# Mutations at the interface of a nanobody with ArdR

The starting design was a 123-residue nanobody (VHH) modelled against the antirestriction protein ArdR from Pseudomonas. All structures and binding effects described here were computed, and none were measured.

Target sequence: MGWRSRVSNLDRLLPPGPIRTGNSGMTNLCAALRATANKWRKINQDHRGGIVLIWQGAVYGWKDALRDASHERPGVFAVDETGHIFIASGGDEYNGAKGWVAADLDKQ

Starting binder sequence: EVQLVESGGGLVQPGRSLTLSCAASGFTVRYEVMGWYRQAPGKQRELVAAIITELTIYADSVKGRFTISRDNAKNSIYLQMNSLRPEDTALYYCAIPKELSLSRSRSDEENYWGQGTQVTVSS

Residues are numbered sequentially along each chain, without an antibody numbering scheme.

The binder met the target through all three CDRs. In CDR1, Y31 lay against target P74 and the G90–E93 loop, while V33 rested on target strand residues S89 and V101. In CDR2, I52, L55 and I57 covered a hydrophobic surface formed by target M26, L29, F77, I87, A103 and L105. Binder E54 and Y58 reached target P18 and N23, respectively. In CDR3, L100 touched target V101 and L102 touched target L66.

Each variant was compared with the baseline, the best design up to that point.

## Y31Q

Y31Q was predicted to render the binder less potent at binding the target than the starting design. The tyrosine had spread across target P74 and G90–E93, with a hydrogen bond to E93 and a backbone hydrogen bond to G90. The variant could not be placed reliably, so its contacts were unknown. A flat aromatic ring plausibly suited this proline- and glycine-lined surface better than a flexible amide. Y31 was retained.

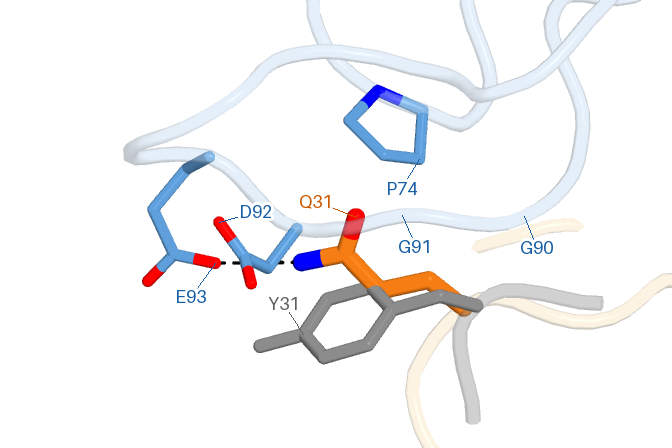
Y31Q beside target P74 and G90–E93, with the old side chain in gray, the new one in orange and target residues in blue. Each close-up shows one of several predicted models, with close polar atoms joined by dashes; some don't hold up in repeat predictions, and the text doesn't count them.

## R104Q

Carrying R104Q, the binder was greatly improved in predicted binding. Neither side chain at this CDR3 position made lasting contact with the target, but the pose shifted and binder L100 gained a backbone hydrogen bond with target D104. The benefit therefore appeared indirect, perhaps arising from a CDR3 conformation better able to pair with the target's main chain. This variant became the baseline.

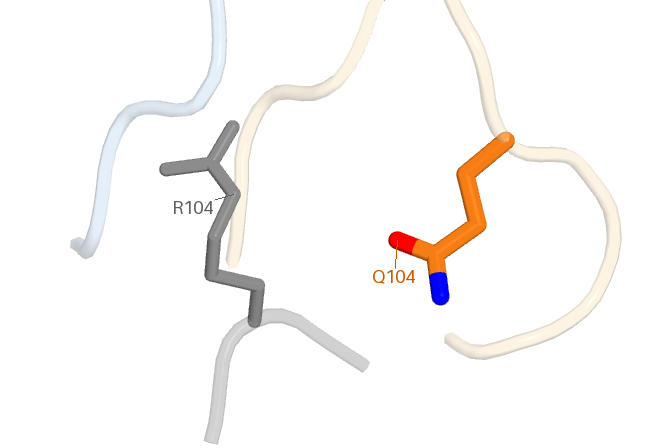
R104Q, with the old binder laid onto the new pose and no target residue near enough to be drawn.

## K98V

Following K98V, computed binding to the target was sharply reduced. Binder K98, in CDR3, had only grazed target W100, V101 and A102, and the variant yielded no dependable pose. Such faint contacts did not explain so large a loss. The baseline was kept.

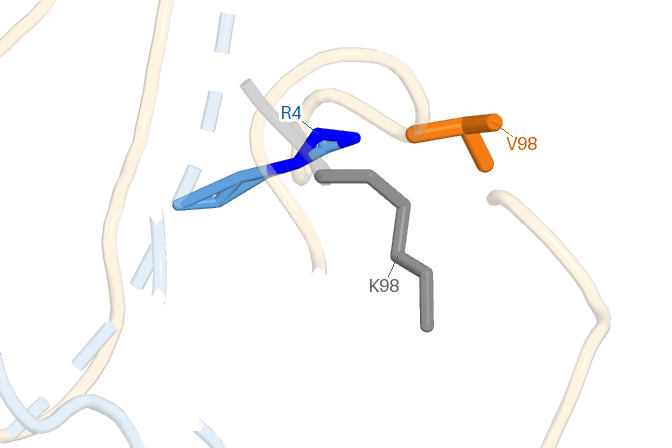
Binder mutation K98V, shown with target R4.

## Y31T/L100Y

The prediction classed Y31T/L100Y as affinity-reducing. Binder T31 kept the backbone bond to target G90 and added a hydrogen bond to the G91 backbone, but no longer reached D92 or E93. Binder L100 had paired with the backbone of target A102 and D104 and leaned on L105, whereas Y100 lay against target K98, G99 and V101.

In the shifted pose, binder L47 met target M26 and L105, and binder T53 met target P74. Binder L55 left target M26, and binder E99 left target A102. Both mutations gave up contacts, so either could have caused the loss. Neither was kept.

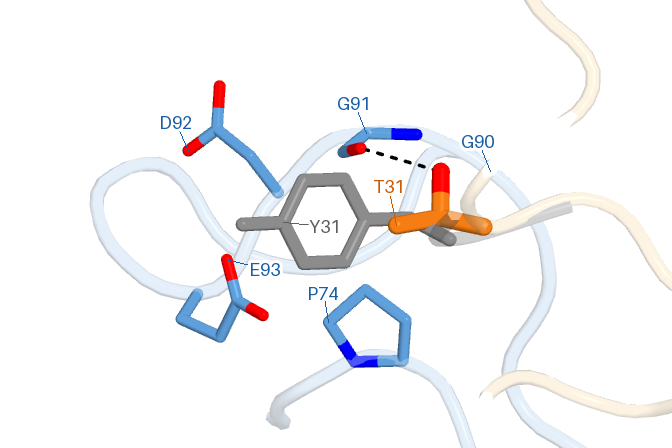
Y31T from the Y31T/L100Y variant, with target P74 and G90–E93.

## E32R

E32R was expected to lower affinity for the target. The CDR1 glutamate had sat loosely beside target S89, G90, G91 and K98. Arginine settled against target G90, and binder D60 and L100 gained contacts with target Q108 and A103, respectively, while binder L55 lost target M26. Placing a positive charge near target K98 may have outweighed the added packing. E32 stayed.

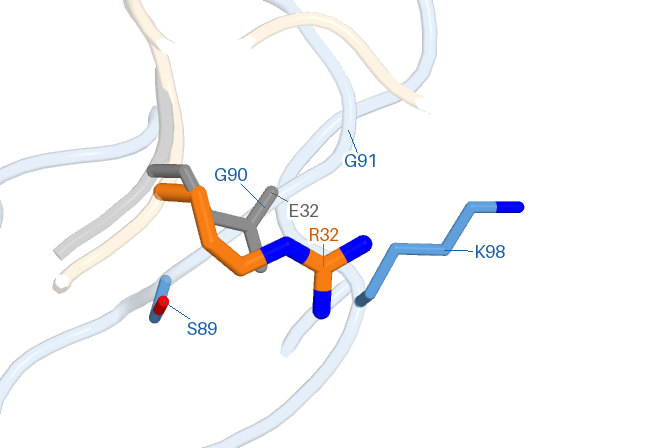
E32R, with target S89, G90, G91 and K98.

## E99R

E99R was predicted to make the binder more potent than the baseline. The CDR3 glutamate had contacted target A102 while lying close to another negative charge, target D104. In the new pose, arginine hydrogen-bonded to the backbone of target S89 and lay along target K98 and G99, although binder L55 lost target M26. Relief of charge repulsion was a likely source of the gain. E99R joined R104Q in the baseline.

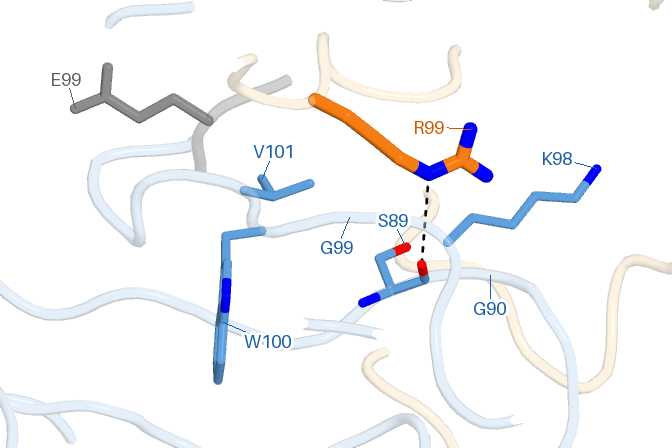
E99R, with target S89, G90 and K98–V101 and the old binder laid onto the new pose.

## T53G

With T53G, the binder was impaired in modelled binding. The CDR2 threonine had rested on target P74, whereas glycine made no stable contact. The cost could have come from that lost packing or from the extra backbone freedom that glycine gives a loop. T53 was retained.

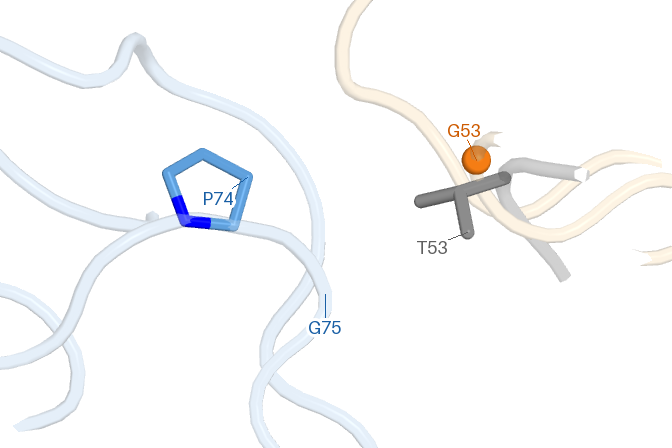
T53G, with target P74 and G75.

## R99H

After R99H, predicted binding was essentially unaltered. Histidine exchanged the arginine's contacts with target S89, K98 and G99 for packing against target A102 and D104. As the pose moved, binder L55 reached target R20 and binder I57 reached target L105. This tolerance suggested that removing the acid at position 99 had mattered more than any particular arginine contact. The baseline kept R99.

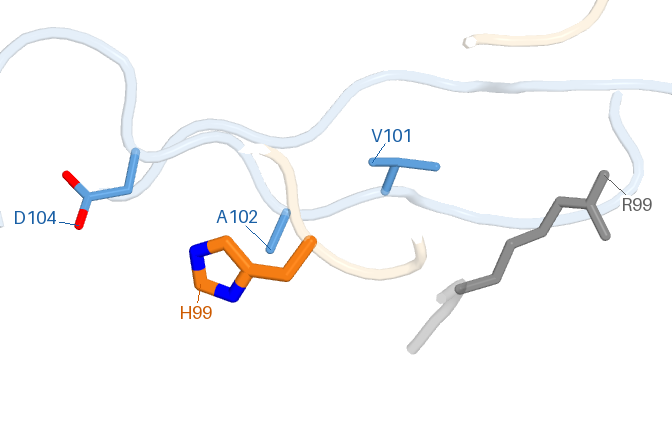
R99H, with target V101, A102 and D104 and the old binder superposed on the new pose.

## V33A

V33A was computed to be strongly affinity-reducing. Valine had fitted against target I87, S89 and L105. Alanine preserved the backbone hydrogen bond to target S89 but lost all of that packing. The altered pose brought binder I57 onto target L105 and gave binder R99 a salt bridge with target D104, yet these did not compensate. The valine's branched side chain apparently filled an important space against the target strand, and it was kept.

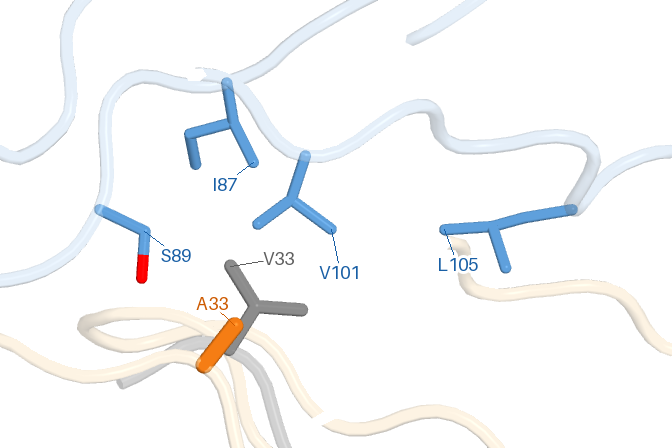
V33A, with target I87, S89, V101 and L105.

## L55F/T56Y

L55F/T56Y was expected to leave affinity intact. Binder F55 contacted target L29, as leucine had. At binder position 56, a backbone hydrogen bond to target T21 gave way to packing against the same residue, and binder I52 gained target M26. This part of CDR2 seemed to accommodate aromatic bulk without net benefit, and the pair was not adopted.

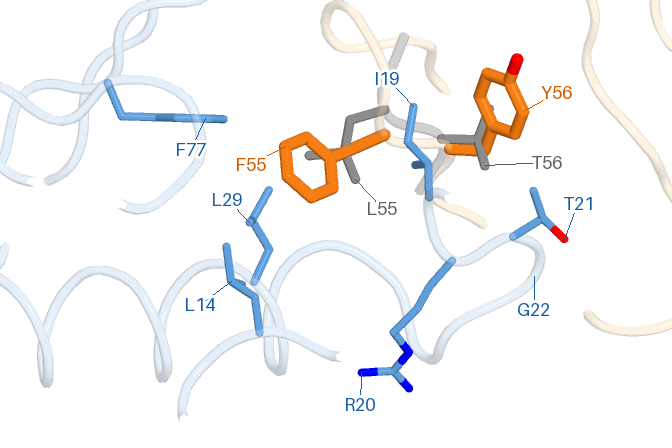
L55F/T56Y, with target L14, I19–G22, L29 and F77.

## V33I/L55R

V33I/L55R was predicted to leave the binder far less potent than the baseline. Binder I33 kept the contacts with target I87 and S89 but touched V101 in place of L105, while binder R55 still met target L29. The pose shifted, though the contacts alone explained little. An extra methyl group may have crowded position 33, or a charge may have been poorly tolerated beside hydrophobic target L29. These effects could not be separated, and both mutations were dropped.

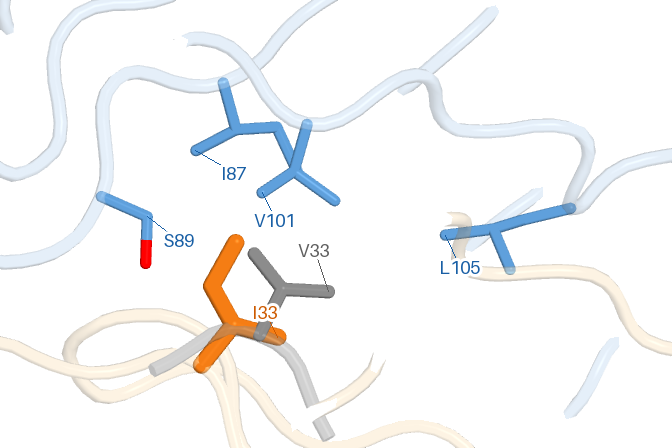
V33I from the V33I/L55R variant, with target I87, S89, V101 and L105.

## T53N/R99F

Carrying T53N/R99F, the binder was about unchanged in predicted binding. Binder N53 gave up target P74 and only brushed G75. Binder F99, like histidine before it, lay against target A102 and D104, and the shifted pose brought binder I57 to target L105. Unless the mutations offset each other, position 99 accepted another non-acidic residue and the contact from position 53 to target P74 was dispensable. The baseline stood.

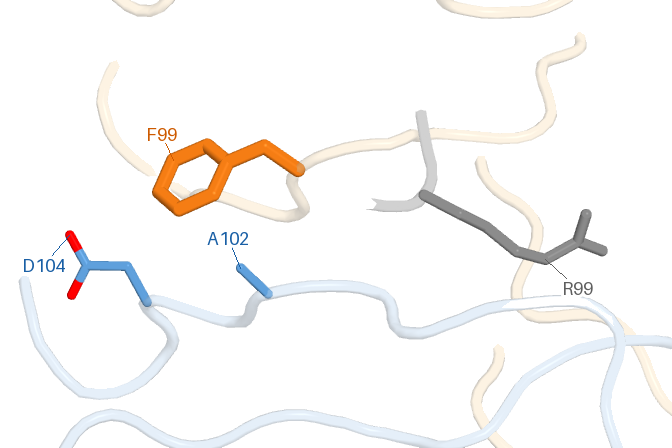
R99F from the T53N/R99F variant, with target A102 and D104 and the old binder laid onto the new pose.

## Y58N

Following Y58N, modelled binding was reduced. The CDR2 tyrosine had skimmed target T21–G25. Asparagine formed a backbone hydrogen bond with target T21, and binder I57 gained target L105. These added contacts did not account for the loss, although the ring's broad, loose coverage may have been useful. Y58 was retained.

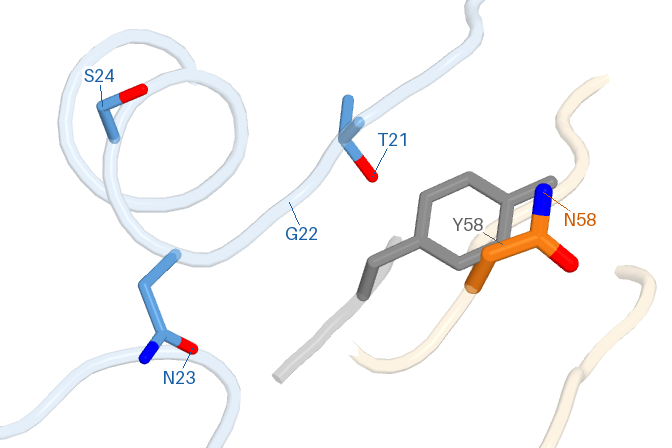
Y58N, with target T21, G22, N23 and S24.

## K98V/L102F

The prediction classed K98V/L102F as affinity-enhancing. Binder position 98 remained marginal to the interface, with valine just reaching target V101 and A102. Binder L102 had touched target L66, whereas F102 lay against target L105 and Q108 at the C-terminus. In the new pose, binder R99 formed a salt bridge with target D104, binder S101 hydrogen-bonded to that residue's backbone, and binder I57 contacted target L105.

The aromatic ring may have helped seat CDR3 along the target's tail. K98V alone had been strongly unfavorable, but on a baseline lacking E99R, so its effect here was unknown and neither mutation could be credited separately. Both entered the baseline.

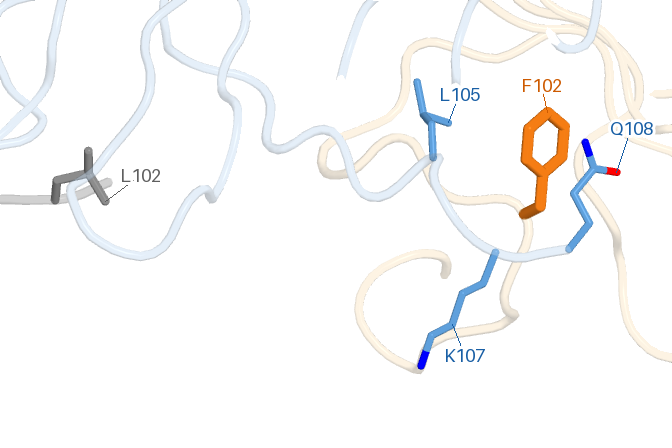
L102F from the K98V/L102F variant, with target L105, K107 and Q108 and the old binder superposed on the new pose.

## A59Q

A59Q was expected to leave affinity much as it was. Both residues at this CDR2 position made only glancing contact with target Q108, so the longer side chain found no new partner. Binder framework residue K63 lost target N23 without evident cost. The mutation was not carried forward.

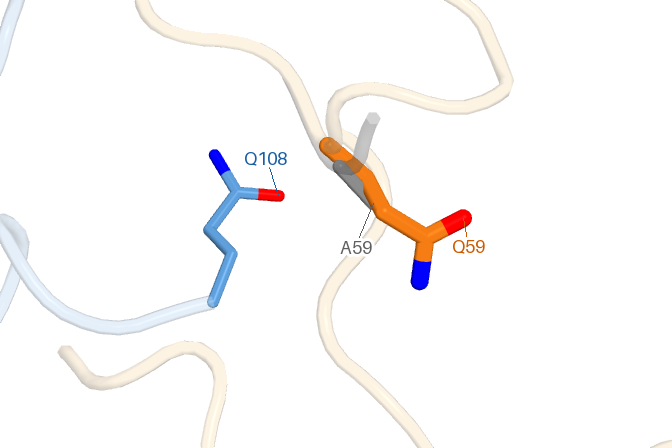
A59Q, with target Q108.

## T56I/S101M

T56I/S101M was predicted to render the binder less potent. Binder I56 lost the threonine's backbone bond with target G22 and only grazed T21. Binder M101 touched target D104 but lacked the serine's hydrogen bond. Binder L55 gained target I19, while binder K63 left target N23 and binder R99 lost its salt bridge to target D104. Trading polar interactions for nonpolar bulk probably cost more than it returned, although each mutation's share was unresolved. Neither was kept.

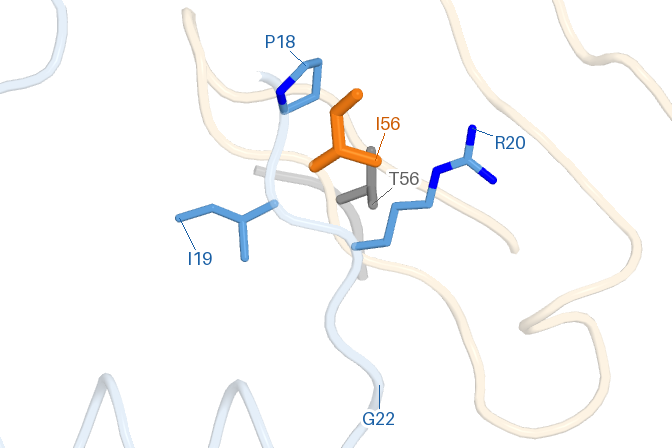
T56I from the T56I/S101M variant, with target P18, I19, R20 and G22.

## V33R

With V33R, the binder was severely impaired in computed binding. Valine had sat against target I87 and S89, with a backbone hydrogen bond to the latter, and no reliable pose emerged for arginine. Together with V33A, this suggested a closely fitted site that alanine underfilled and a long, charged side chain could not enter. V33 remained.

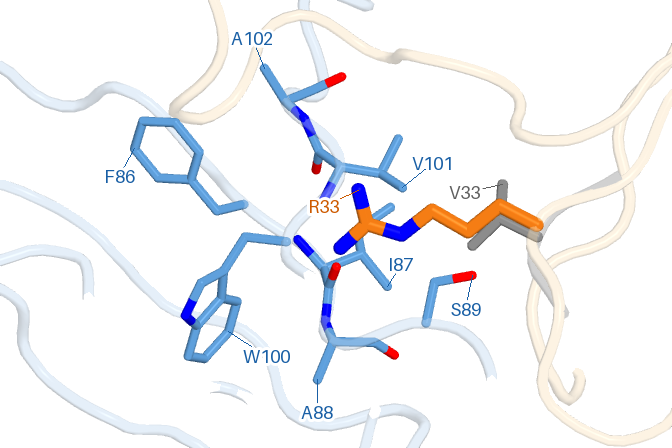
V33R, with target F86–S89 and W100–A102 and the variant laid onto the earlier design's pose.

## L100I

After L100I, predicted binding was effectively unaltered. Isoleucine preserved the backbone bonds with target A102 and D104 and the packing against L105, and also touched A103. Either aliphatic isomer appeared able to support this arrangement. The baseline kept L100.

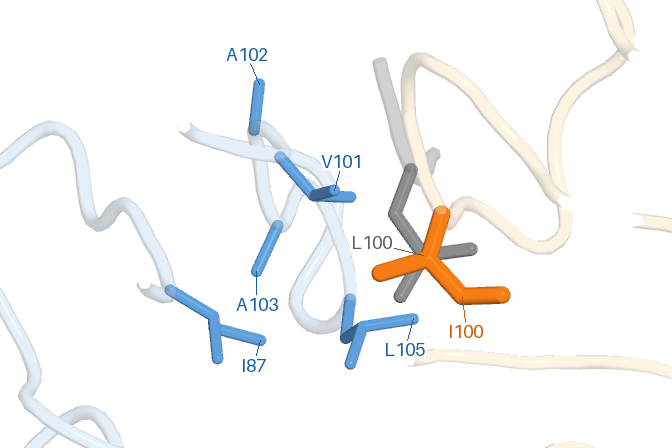
L100I, with target I87, V101, A102, A103 and L105.

## L100S

L100S was computed to be strongly affinity-reducing. Serine lost the leucine's contacts with target A102, D104 and L105 and paired instead with the backbone of target W100. As the pose shifted, binder R99 and S101 lost their bonds to target D104, and binder K63 left target N23. Binder F102 reached target L66, and binder E32 engaged target S89 and G90. A sizeable aliphatic side chain was probably needed to hold CDR3 in register, even though the pairing itself used backbone atoms. L100 was retained.

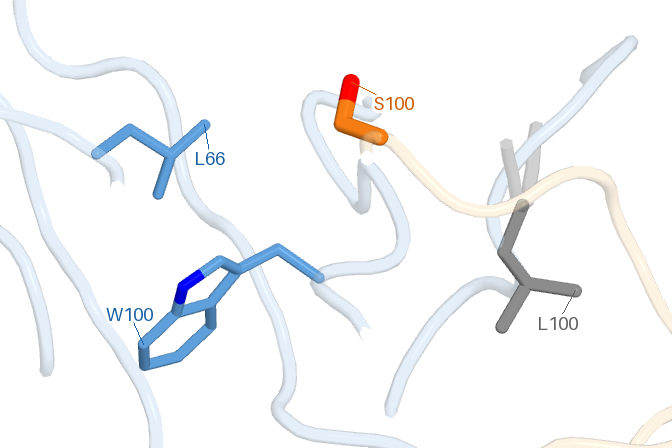
L100S, with target L66 and W100 and the old binder laid onto the new pose.

## K98V/E99R/L102F/R104Q

The best design overall carried K98V/E99R/L102F/R104Q, all in CDR3. It was predicted to bind far better than the starting design, and its interface was modelled with confidence.

Final binder sequence: EVQLVESGGGLVQPGRSLTLSCAASGFTVRYEVMGWYRQAPGKQRELVAAIITELTIYADSVKGRFTISRDNAKNSIYLQMNSLRPEDTALYYCAIPVRLSFSQSRSDEENYWGQGTQVTVSS

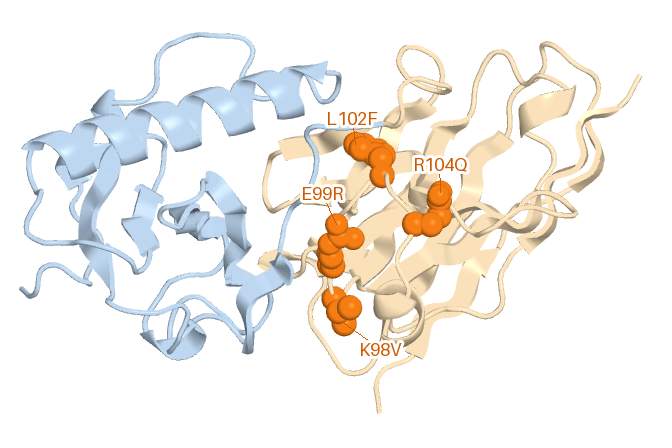
The final complex, with the target in pale blue, the binder in pale orange and the K98V/E99R/L102F/R104Q side chains as orange spheres.

## What the predictions favored against ArdR

In CDR1, the predictions favored tyrosine at position 31 to cover target P74 and G90–E93, and valine at 33 to fit against target I87 and S89. Glutamate was preferred to arginine at 32 and formed a salt bridge with target K98 in the final model.

In CDR2, the favored design placed hydrophobic I52, L55 and I57 against the surface formed by target I87, M26 and L105. Binder T56 paired with the backbone of target G22, while binder Y58 and framework D60 hydrogen-bonded to target Q108.

CDR3 fared best running along the target's C-terminal segment, with leucine or isoleucine at position 100 pairing with the backbone of target A102 and D104. Position 99 favored a non-acidic residue, and glutamine was much preferred to arginine at binder position 104 despite making no lasting contact. Binder S101 and F102 completed this surface, although the evidence for each came from paired mutations.

The changes to avoid, according to the predictions, were a smaller or a long, charged residue at binder position 33, serine at 100, loss of the ring at 31 or 58, glycine at 53, and like charges facing target K98 or D104. Valine at binder position 98 was part of an improvement only alongside R99 and F102, so it should not be assumed to transfer on its own.